The target is a nuclear transport factor 2 family protein from Mucilaginibacter: MAKDFKLPVSIDHLQKFADDTVSIDEFLSVFFGDDQNNANMRQGLASYFYDNGGSPEVREFDIVDAKFDTNDLTGSFKCIFTVYYFFTCSDIKNDKRENITWKFKIDDTNLTIAFVGEEPWVWDGD

The starting binder is an antibody Fv with heavy and light chains: VH: QVQLVQSGAEVKKPGSSVKVSCKASGGTLSLYNVHWVRQAPGQGLEWMGIIDVDNGNTYYNQRFKGRVTITADESTSTAYMELSSLRSEDTAVYYCARDDLLFGYVSVMLVWGQGTLVTVSS VL: DIVMTQTPLSLSVTPGQPASISCRSSQSLVDSNGNNKLHWYLQKPGQSPQLLIYEASNRASGVPDRFSGSGSGTDFTLKISRVEAEDVGVYYCMQRLEKPLTFGQGTKLEIK

Structure prediction before any mutation:
Amino acid sequence: MAKDFKLPVSIDHLQKFADDTVSIDEFLSVFFGDDQNNANMRQGLASYFYDNGGSPEVREFDIVDAKFDTNDLTGSFKCIFTVYYFFTCSDIKNDKRENITWKFKIDDTNLTIAFVGEEPWVWDGD
Amino acid sequence: QVQLVQSGAEVKKPGSSVKVSCKASGGTLSLYNVHWVRQAPGQGLEWMGIIDVDNGNTYYNQRFKGRVTITADESTSTAYMELSSLRSEDTAVYYCARDDLLFGYVSVMLVWGQGTLVTVSS
Amino acid sequence: DIVMTQTPLSLSVTPGQPASISCRSSQSLVDSNGNNKLHWYLQKPGQSPQLLIYEASNRASGVPDRFSGSGSGTDFTLKISRVEAEDVGVYYCMQRLEKPLTFGQGTKLEIK
Repeated sequence: MAKDFKLPVSIDHLQKFADDTVSIDEFLSVFFGDDQNNANMRQGLASYFYDNGGSPEVREFDIVDAKFDTNDLTGSFKCIFTVYYFFTCSDIKNDKRENITWKFKIDDTNLTIAFVGEEPWVWDGD
Repeated sequence: QVQLVQSGAEVKKPGSSVKVSCKASGGTLSLYNVHWVRQAPGQGLEWMGIIDVDNGNTYYNQRFKGRVTITADESTSTAYMELSSLRSEDTAVYYCARDDLLFGYVSVMLVWGQGTLVTVSS
Repeated sequence: DIVMTQTPLSLSVTPGQPASISCRSSQSLVDSNGNNKLHWYLQKPGQSPQLLIYEASNRASGVPDRFSGSGSGTDFTLKISRVEAEDVGVYYCMQRLEKPLTFGQGTKLEIK
């Protein structure tokens, strides 16, 4: 099942992005620099791993490969992160670098951004 | 508005391969998923697979058992579907469809190509 | 695979009369967010499929309000309050809860 959430965005931040004062990379960096927005994304990323047990946690993530279509107000980026597990037996396994692609759409009327994570399917040829 | 324009009809012999193209006009594929769906004459719709054009990841319907390959070229906004080892039952209209996000988070096949008839006969 | 079963497979309707199409899935289509991953498409004669209803009950842009969708879980219904000549074609339900994506067999609507 795809993971999704919707967050508010300030009109000033949108205007700086719309008039090219900031790039898509800068826009996302500032947006997820907000503690609440960052926490929502970290939770979204961790939720892909709940079935593994061990109370999975994402502590930080990097954004790469950001793209944006000004006609549709849609974009994408990839989160790169590590999942930390804690097991009650003290057997803490090494964490794997993970990546999840997110797609988003800006609603410039309601001043929100909707985020949808990739399908949690096991992709062919992986 | 974006349109998906597919390559023309093809007539193929059993055992050969076909590669159908799907080009975005008035928009792009690079931020989107593209599906392939086929429809045999007088029959319903059958989902063949999907490509995430952004990262190149694919998933294929197991019913095609490794005969289908979906690719995309971001620079030309074109997706491709190749079906190999063709049989007469592969005679169908083949559609591409681009996912869109409705109301910001509902991913659904919204924009469809016009369809490509592939006829497999000896 | 999730099996999608439509009934009836064919409808003949006098213009101005209502029509109702049923779609049943072999398992629940409710995702972890509580949304029904069930969509309705219309394929008019000689055309590509077009989206009518998404997530069971929401009309796509440009779809007339005489079309409505309802249902949850495994049982879904598409209703047309007053059938018009332009409504002829084949109606498909489709699930997007899990791979592979699957369609119902289709319901052909004709004008009587």

The site spans target strands, which carry Lys67, Ser76 and Lys103, and loops, which carry Asp72 and the stretch from Glu118 to Asp126. Numbering is sequential along each chain. All structures and binding outcomes here are computed predictions, and none comes from an assay. Each mutant is made from and compared with the reference, the best design so far.

## Mutant 1

What does heavy Asn57Arg do in CDR-H2?

It improves predicted binding and becomes the reference. Like asparagine, arginine rests against target Trp123, but its long, positive side chain also forms a salt bridge with target Glu118, the likely source of the gain.

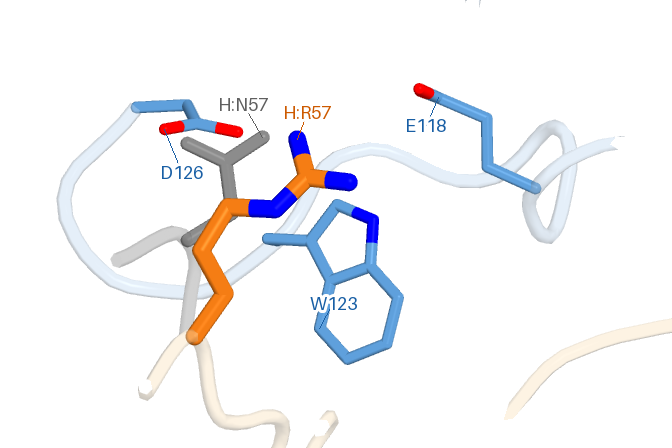
Heavy Asn57Arg, old side chain gray and new orange, with target Glu118, Trp123 and Asp126 in blue. Dashes in these pictures mark polar contacts in a single prediction; the text follows the consensus of the predictions, so the two can differ.

## Mutant 2

How do heavy Thr58Ser and light Ser32Asp fare together?

Predicted binding is reduced. In the reference, heavy Thr58 pairs backbone to backbone with target Asp124, and light Ser32 hydrogen-bonds to target Lys3. The mutant cannot be placed reliably, so its contacts offer no explanation.

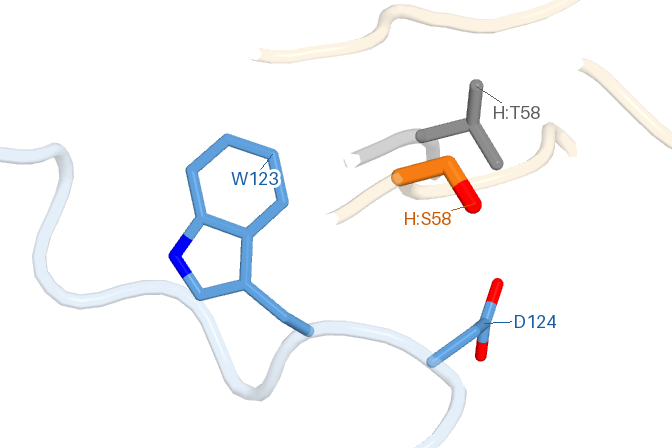
Heavy Thr58Ser with target Trp123 and Asp124.

## Mutant 3

What follows from heavy Leu31Asn with heavy Asp54Glu?

The pair reduces predicted binding. Heavy Leu31 lies against target Thr74 and Gly75, while heavy Asp54 bridges to target Lys67. Polar asparagine may suit that surface less well, but the new arrangement is uncertain and neither edit is isolated.

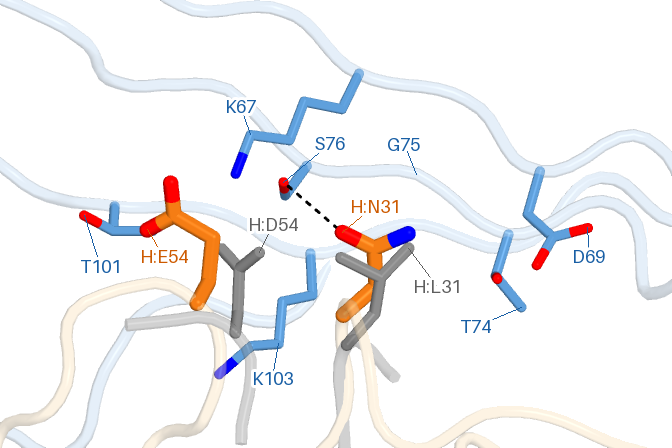
Heavy Leu31Asn and Asp54Glu with target Lys67, Thr74, Gly75 and Ser76.

## Mutant 4

What happens with heavy Arg57His and light Asp31Phe?

Predicted binding is greatly reduced. Histidine, shorter and mostly neutral, is unlikely to keep arginine's salt bridge to target Glu118. Light Asp31, which touches target Met1, is also replaced, and no dependable structure emerges to separate the effects.

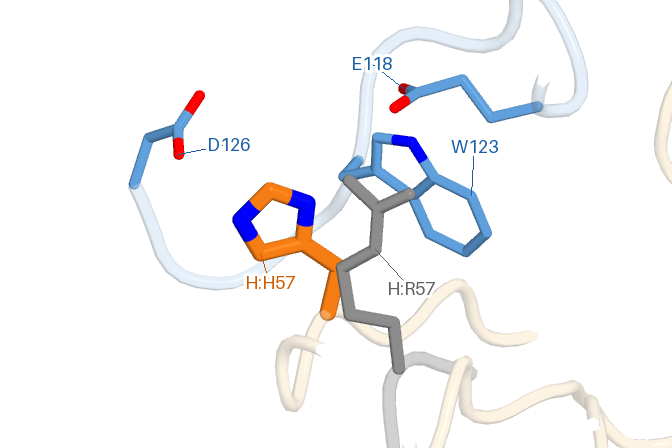
Heavy Arg57His with target Glu118, Trp123 and Asp126.

## Mutant 5

How does heavy Leu31Ile combine with heavy Asp54Val?

Predicted binding is improved, and both edits carry forward. Isoleucine extends the packing on target Thr74 and Gly75 to Ser76, though a backbone hydrogen bond to target Lys103 disappears. Valine trades the salt bridge with target Lys67 for contact with target Ser76 and Thr101. Together, these branched side chains seem to fit the small residues of the strands.

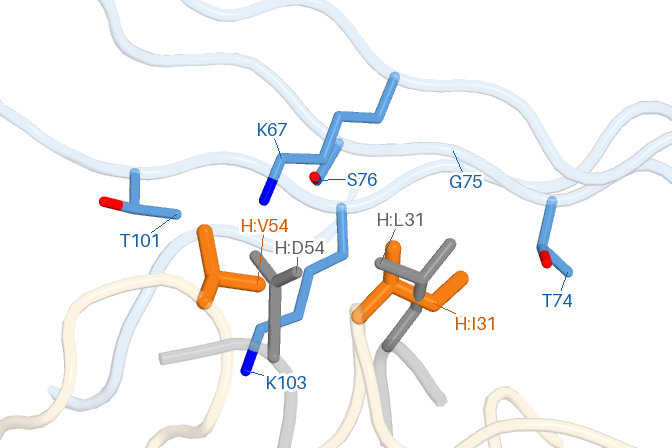
Heavy Leu31Ile and Asp54Val with target Thr74, Gly75, Ser76 and Thr101.

## Mutant 6

What is the effect of heavy Asn33Tyr?

Predicted binding is essentially unchanged, so the reference stays. Asparagine's hydrogen bond to target Lys103 gives way to one with the backbone of target Glu119, and the ring meets target Glu119 and Trp123. Losses elsewhere, including a salt bridge from heavy Arg57 to target Asp126, may offset this.

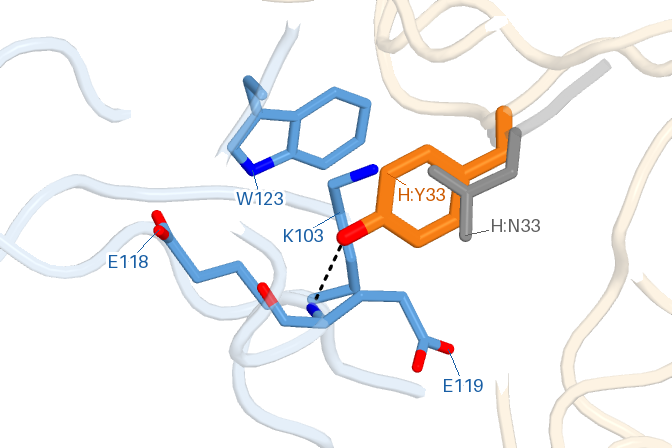
Heavy Asn33Tyr with target Lys103, Glu119 and Trp123.

## Mutant 7

How does heavy Arg57Val compare with the reference?

It reduces predicted binding. Arginine bridges to target Glu118 and Asp126 and leans on Trp123, whereas valine holds no lasting contact. This single edit suggests that the position needs length and positive charge.

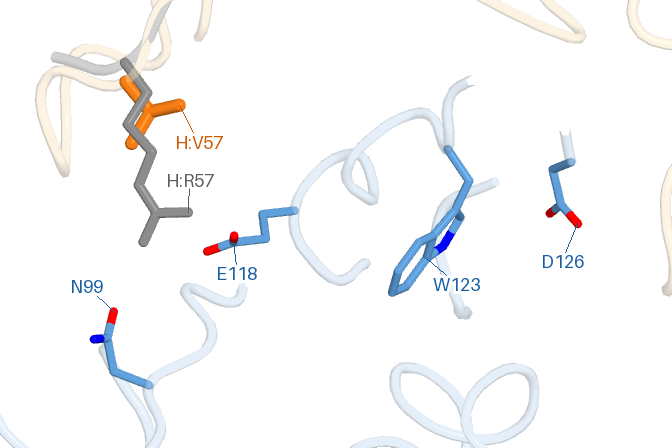
Heavy Arg57Val with target Glu118, Trp123 and Asp126.

## Mutant 8

What comes of heavy Tyr59Lys?

It leaves predicted binding about unchanged and is not kept. Lysine retains tyrosine's packing against target Trp121 and Trp123, adding a hydrogen bond to the target Val122 backbone and a salt bridge to target Asp124. The cost of removing water from these groups may cancel the benefit.

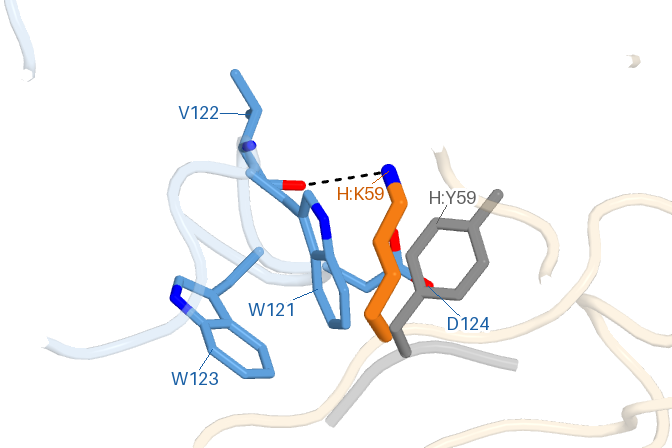
Heavy Tyr59Lys with target Trp121 through Asp124.

## Mutant 9

What do heavy Tyr32Arg and light Asn33His do together?

They reduce predicted binding. The binder shifts to a different pose, where arginine lacks tyrosine's hydrogen bond to target Asp72 and pairs with target Asp65, close to the like charge of target Lys67. Histidine finds target Ala2, Val116 and Glu119, where asparagine has no stable partner. The rearrangement obscures each edit's share.

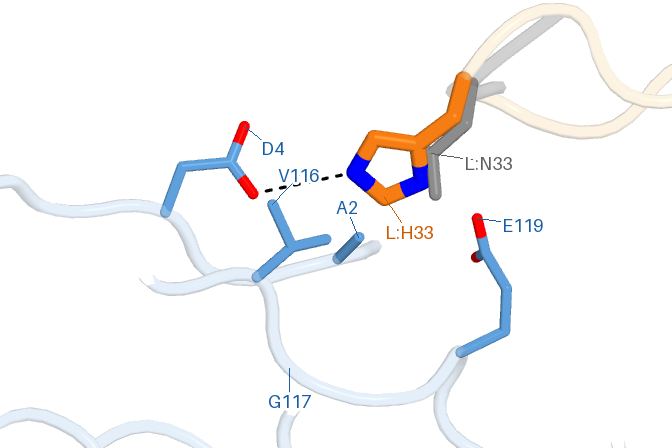
Light Asn33His with target Ala2, Val116 and Glu119, the old binder overlaid on the new pose.

## Mutant 10

How does heavy Gly104Leu fare in CDR-H3?

Predicted binding is roughly unchanged, and glycine stays. Glycine grazes target Ala114 through Val116, and leucine only grazes target Asp4 and Val116. A few contacts elsewhere lapse without evident cost.

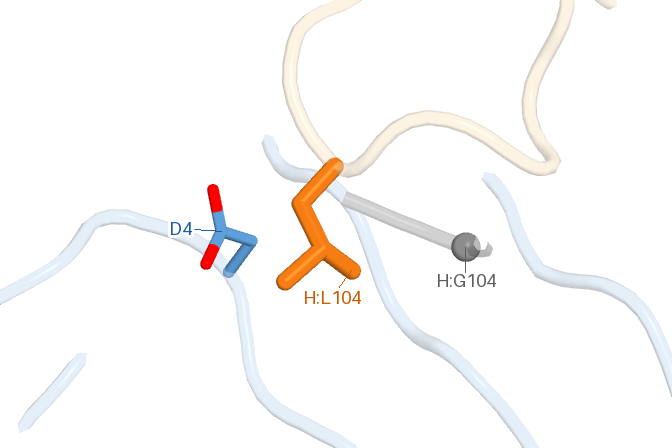
Heavy Gly104Leu with target Asp4, the old binder overlaid on the new pose.

## Mutant 11

What results from heavy Asn55Leu with light Arg96Tyr?

Predicted binding is reduced. Leucine sits more fully against target Thr101 and Glu118 than asparagine does, but tyrosine offers nothing in place of light Arg96's salt bridge to target Glu119. That loss is a plausible cause, though untested alone.

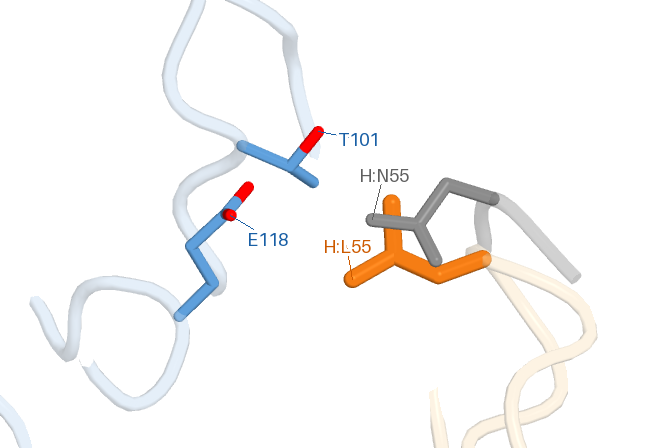
Heavy Asn55Leu with target Thr101 and Glu118.

## Mutant 12

What about heavy Arg57Leu with heavy Gly104Gln?

This combination reduces predicted binding. Leucine still touches target Trp123 but cannot bridge to Glu118 or Asp126, and glutamine loses glycine's faint contacts. The result fits the idea that packing alone is insufficient at heavy position 57.

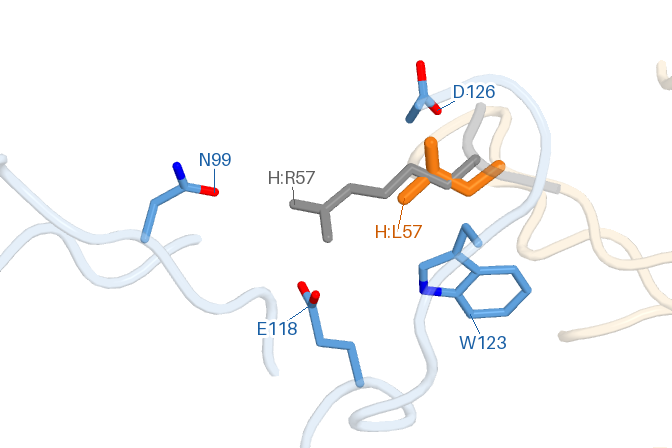
Heavy Arg57Leu with target Glu118, Trp123 and Asp126.

## Mutant 13

What does light Lys99Pro do in CDR-L3?

Predicted binding is improved, giving a new reference. Both residues contact target Trp121, but now light Leu101 meets that ring in place of heavy Trp47, and heavy Tyr59 reaches target Val122. Proline's rigidity may shape the loop around the tryptophan.

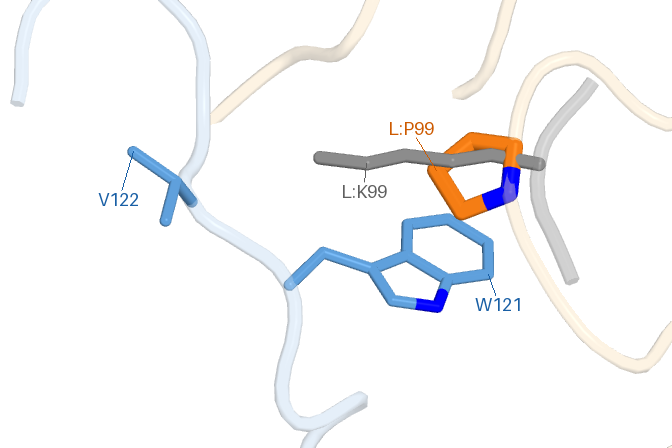
Light Lys99Pro with target Trp121 and Val122.

## Mutant 14

How do heavy Asn33Met and light Pro99Lys fare?

Together they reduce predicted binding. Methionine loses asparagine's hydrogen bond to target Lys103. Lysine bonds to the target Val122 backbone, but heavy Tyr59 leaves target Trp121 and Val122. Mutant 13 suggests that removing proline accounts for at least part of the decline.

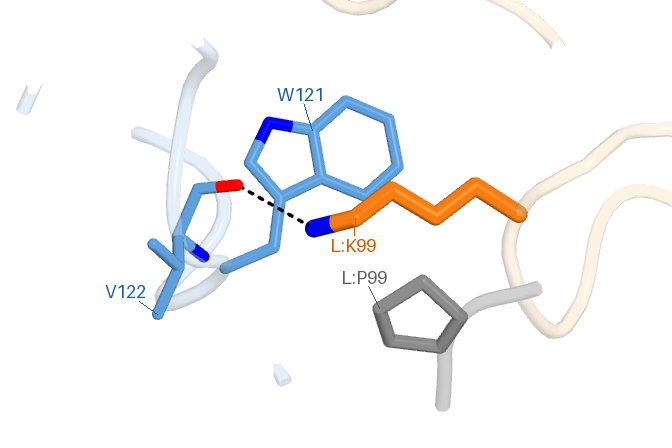
Light Pro99Lys with target Trp121 and Val122.

## Mutant 15

What follows from heavy Ile31Leu and light Leu97Tyr?

Predicted binding is reduced. Heavy Leu31 keeps target Thr74 and Gly75 but misses Ser76, while light residue 97 swaps a glancing contact with target Trp121 for one with Met1. Isoleucine's shape may matter, although either edit could be responsible.

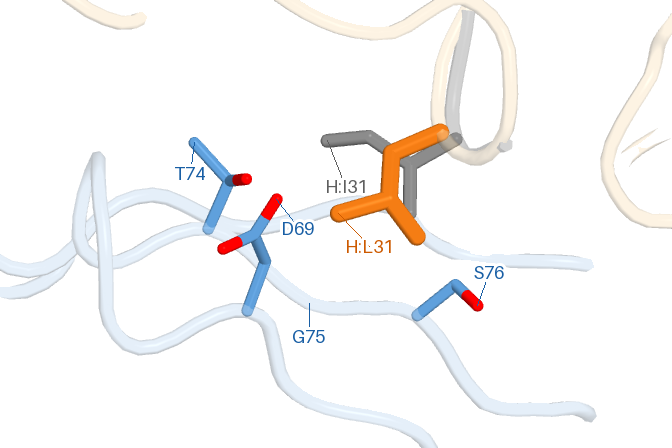
Heavy Ile31Leu with target Thr74, Gly75 and Ser76.

## Mutant 16

What happens with heavy Ser30Asp and heavy Tyr105Gly?

The pair improves predicted binding and enters the reference. Unlike serine, aspartate just reaches target Lys67. Glycine gives up tyrosine's packing against target Asp4 and Lys6, merely brushing Ala114 and Val116. Meanwhile heavy Ile31 gains target Lys67 and Asp69, and heavy Tyr32 hydrogen-bonds to that aspartate. Charge attraction, lost bulk or both may let CDR-H1 settle closer.

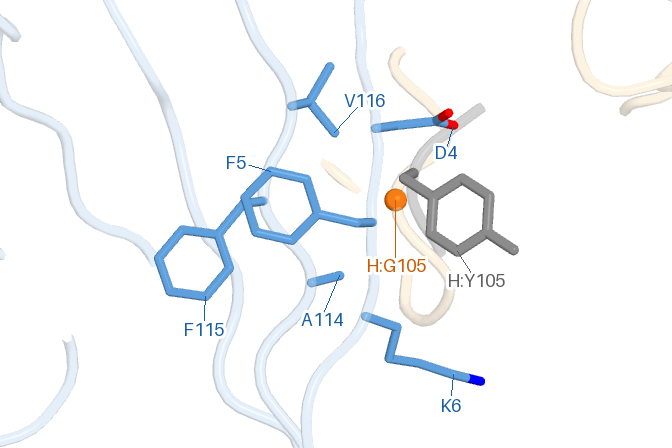
Heavy Tyr105Gly with target Asp4, Lys6, Ala114 and Val116.

## Mutant 17

What is the effect of heavy Val54Ile?

Predicted binding is about unchanged, so valine remains. The larger side chain keeps target Thr101 but loses Ser76. Heavy Asn55 gains a hydrogen bond to target Lys78 while heavy Asp52 loses its salt bridge to target Lys103, apparently part of an even exchange.

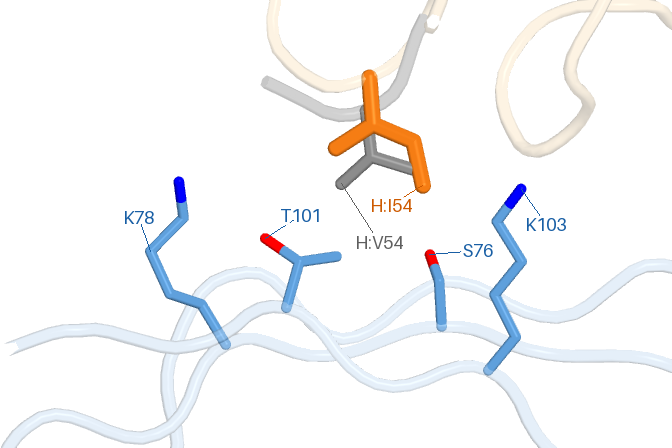
Heavy Val54Ile with target Ser76, Lys78, Thr101 and Lys103.

## What the predictions favor

Mutant 16 is the best overall, with a confidently modelled interface and greatly improved predicted binding over the start. It carries heavy Ser30Asp, Leu31Ile, Asp54Val, Asn57Arg and Tyr105Gly, plus light Lys99Pro.

Its sequence is: VH: QVQLVQSGAEVKKPGSSVKVSCKASGGTLDIYNVHWVRQAPGQGLEWMGIIDVVNGRTYYNQRFKGRVTITADESTSTAYMELSSLRSEDTAVYYCARDDLLFGGVSVMLVWGQGTLVTVSS VL: DIVMTQTPLSLSVTPGQPASISCRSSQSLVDSNGNNKLHWYLQKPGQSPQLLIYEASNRASGVPDRFSGSGSGTDFTLKISRVEAEDVGVYYCMQRLEPPLTFGQGTKLEIK

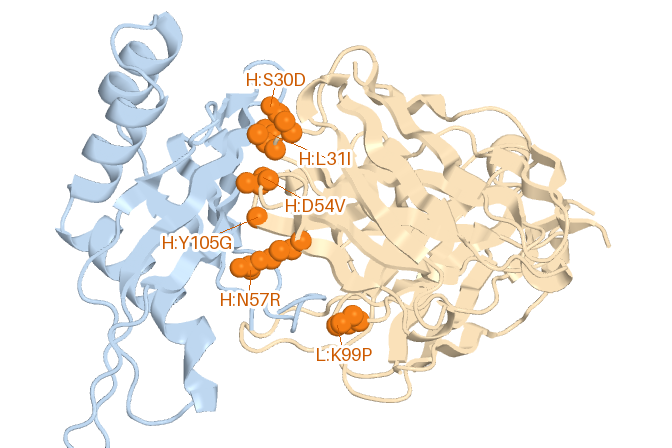
The final complex, target pale blue and binder pale orange, with side chains that differ from the start as orange spheres.

The clearest preferences, supported by single edits, concern the target's acidic, tryptophan-bearing loop. The predictions favor a long, positive arginine at heavy 57 for target Glu118 and Trp123, and proline at light 99 beside target Trp121. Paired edits more tentatively support branched hydrophobic residues at heavy 31 and 54 against the strands, and aspartate at heavy 30 together with glycine at heavy 105.

The favored design also keeps salt bridges from light Arg96 to target Glu119, heavy Asp52 to target Lys103 and heavy Arg98 to target Asp72, along with heavy Tyr32's hydrogen bonds. The predictions argue against shorter, neutral residues at heavy 57 and, less firmly, against replacing light Arg96 or heavy Tyr32. Extra bulk at heavy 33, 54 or 104, or an added salt bridge at heavy 59, brings no predicted gain.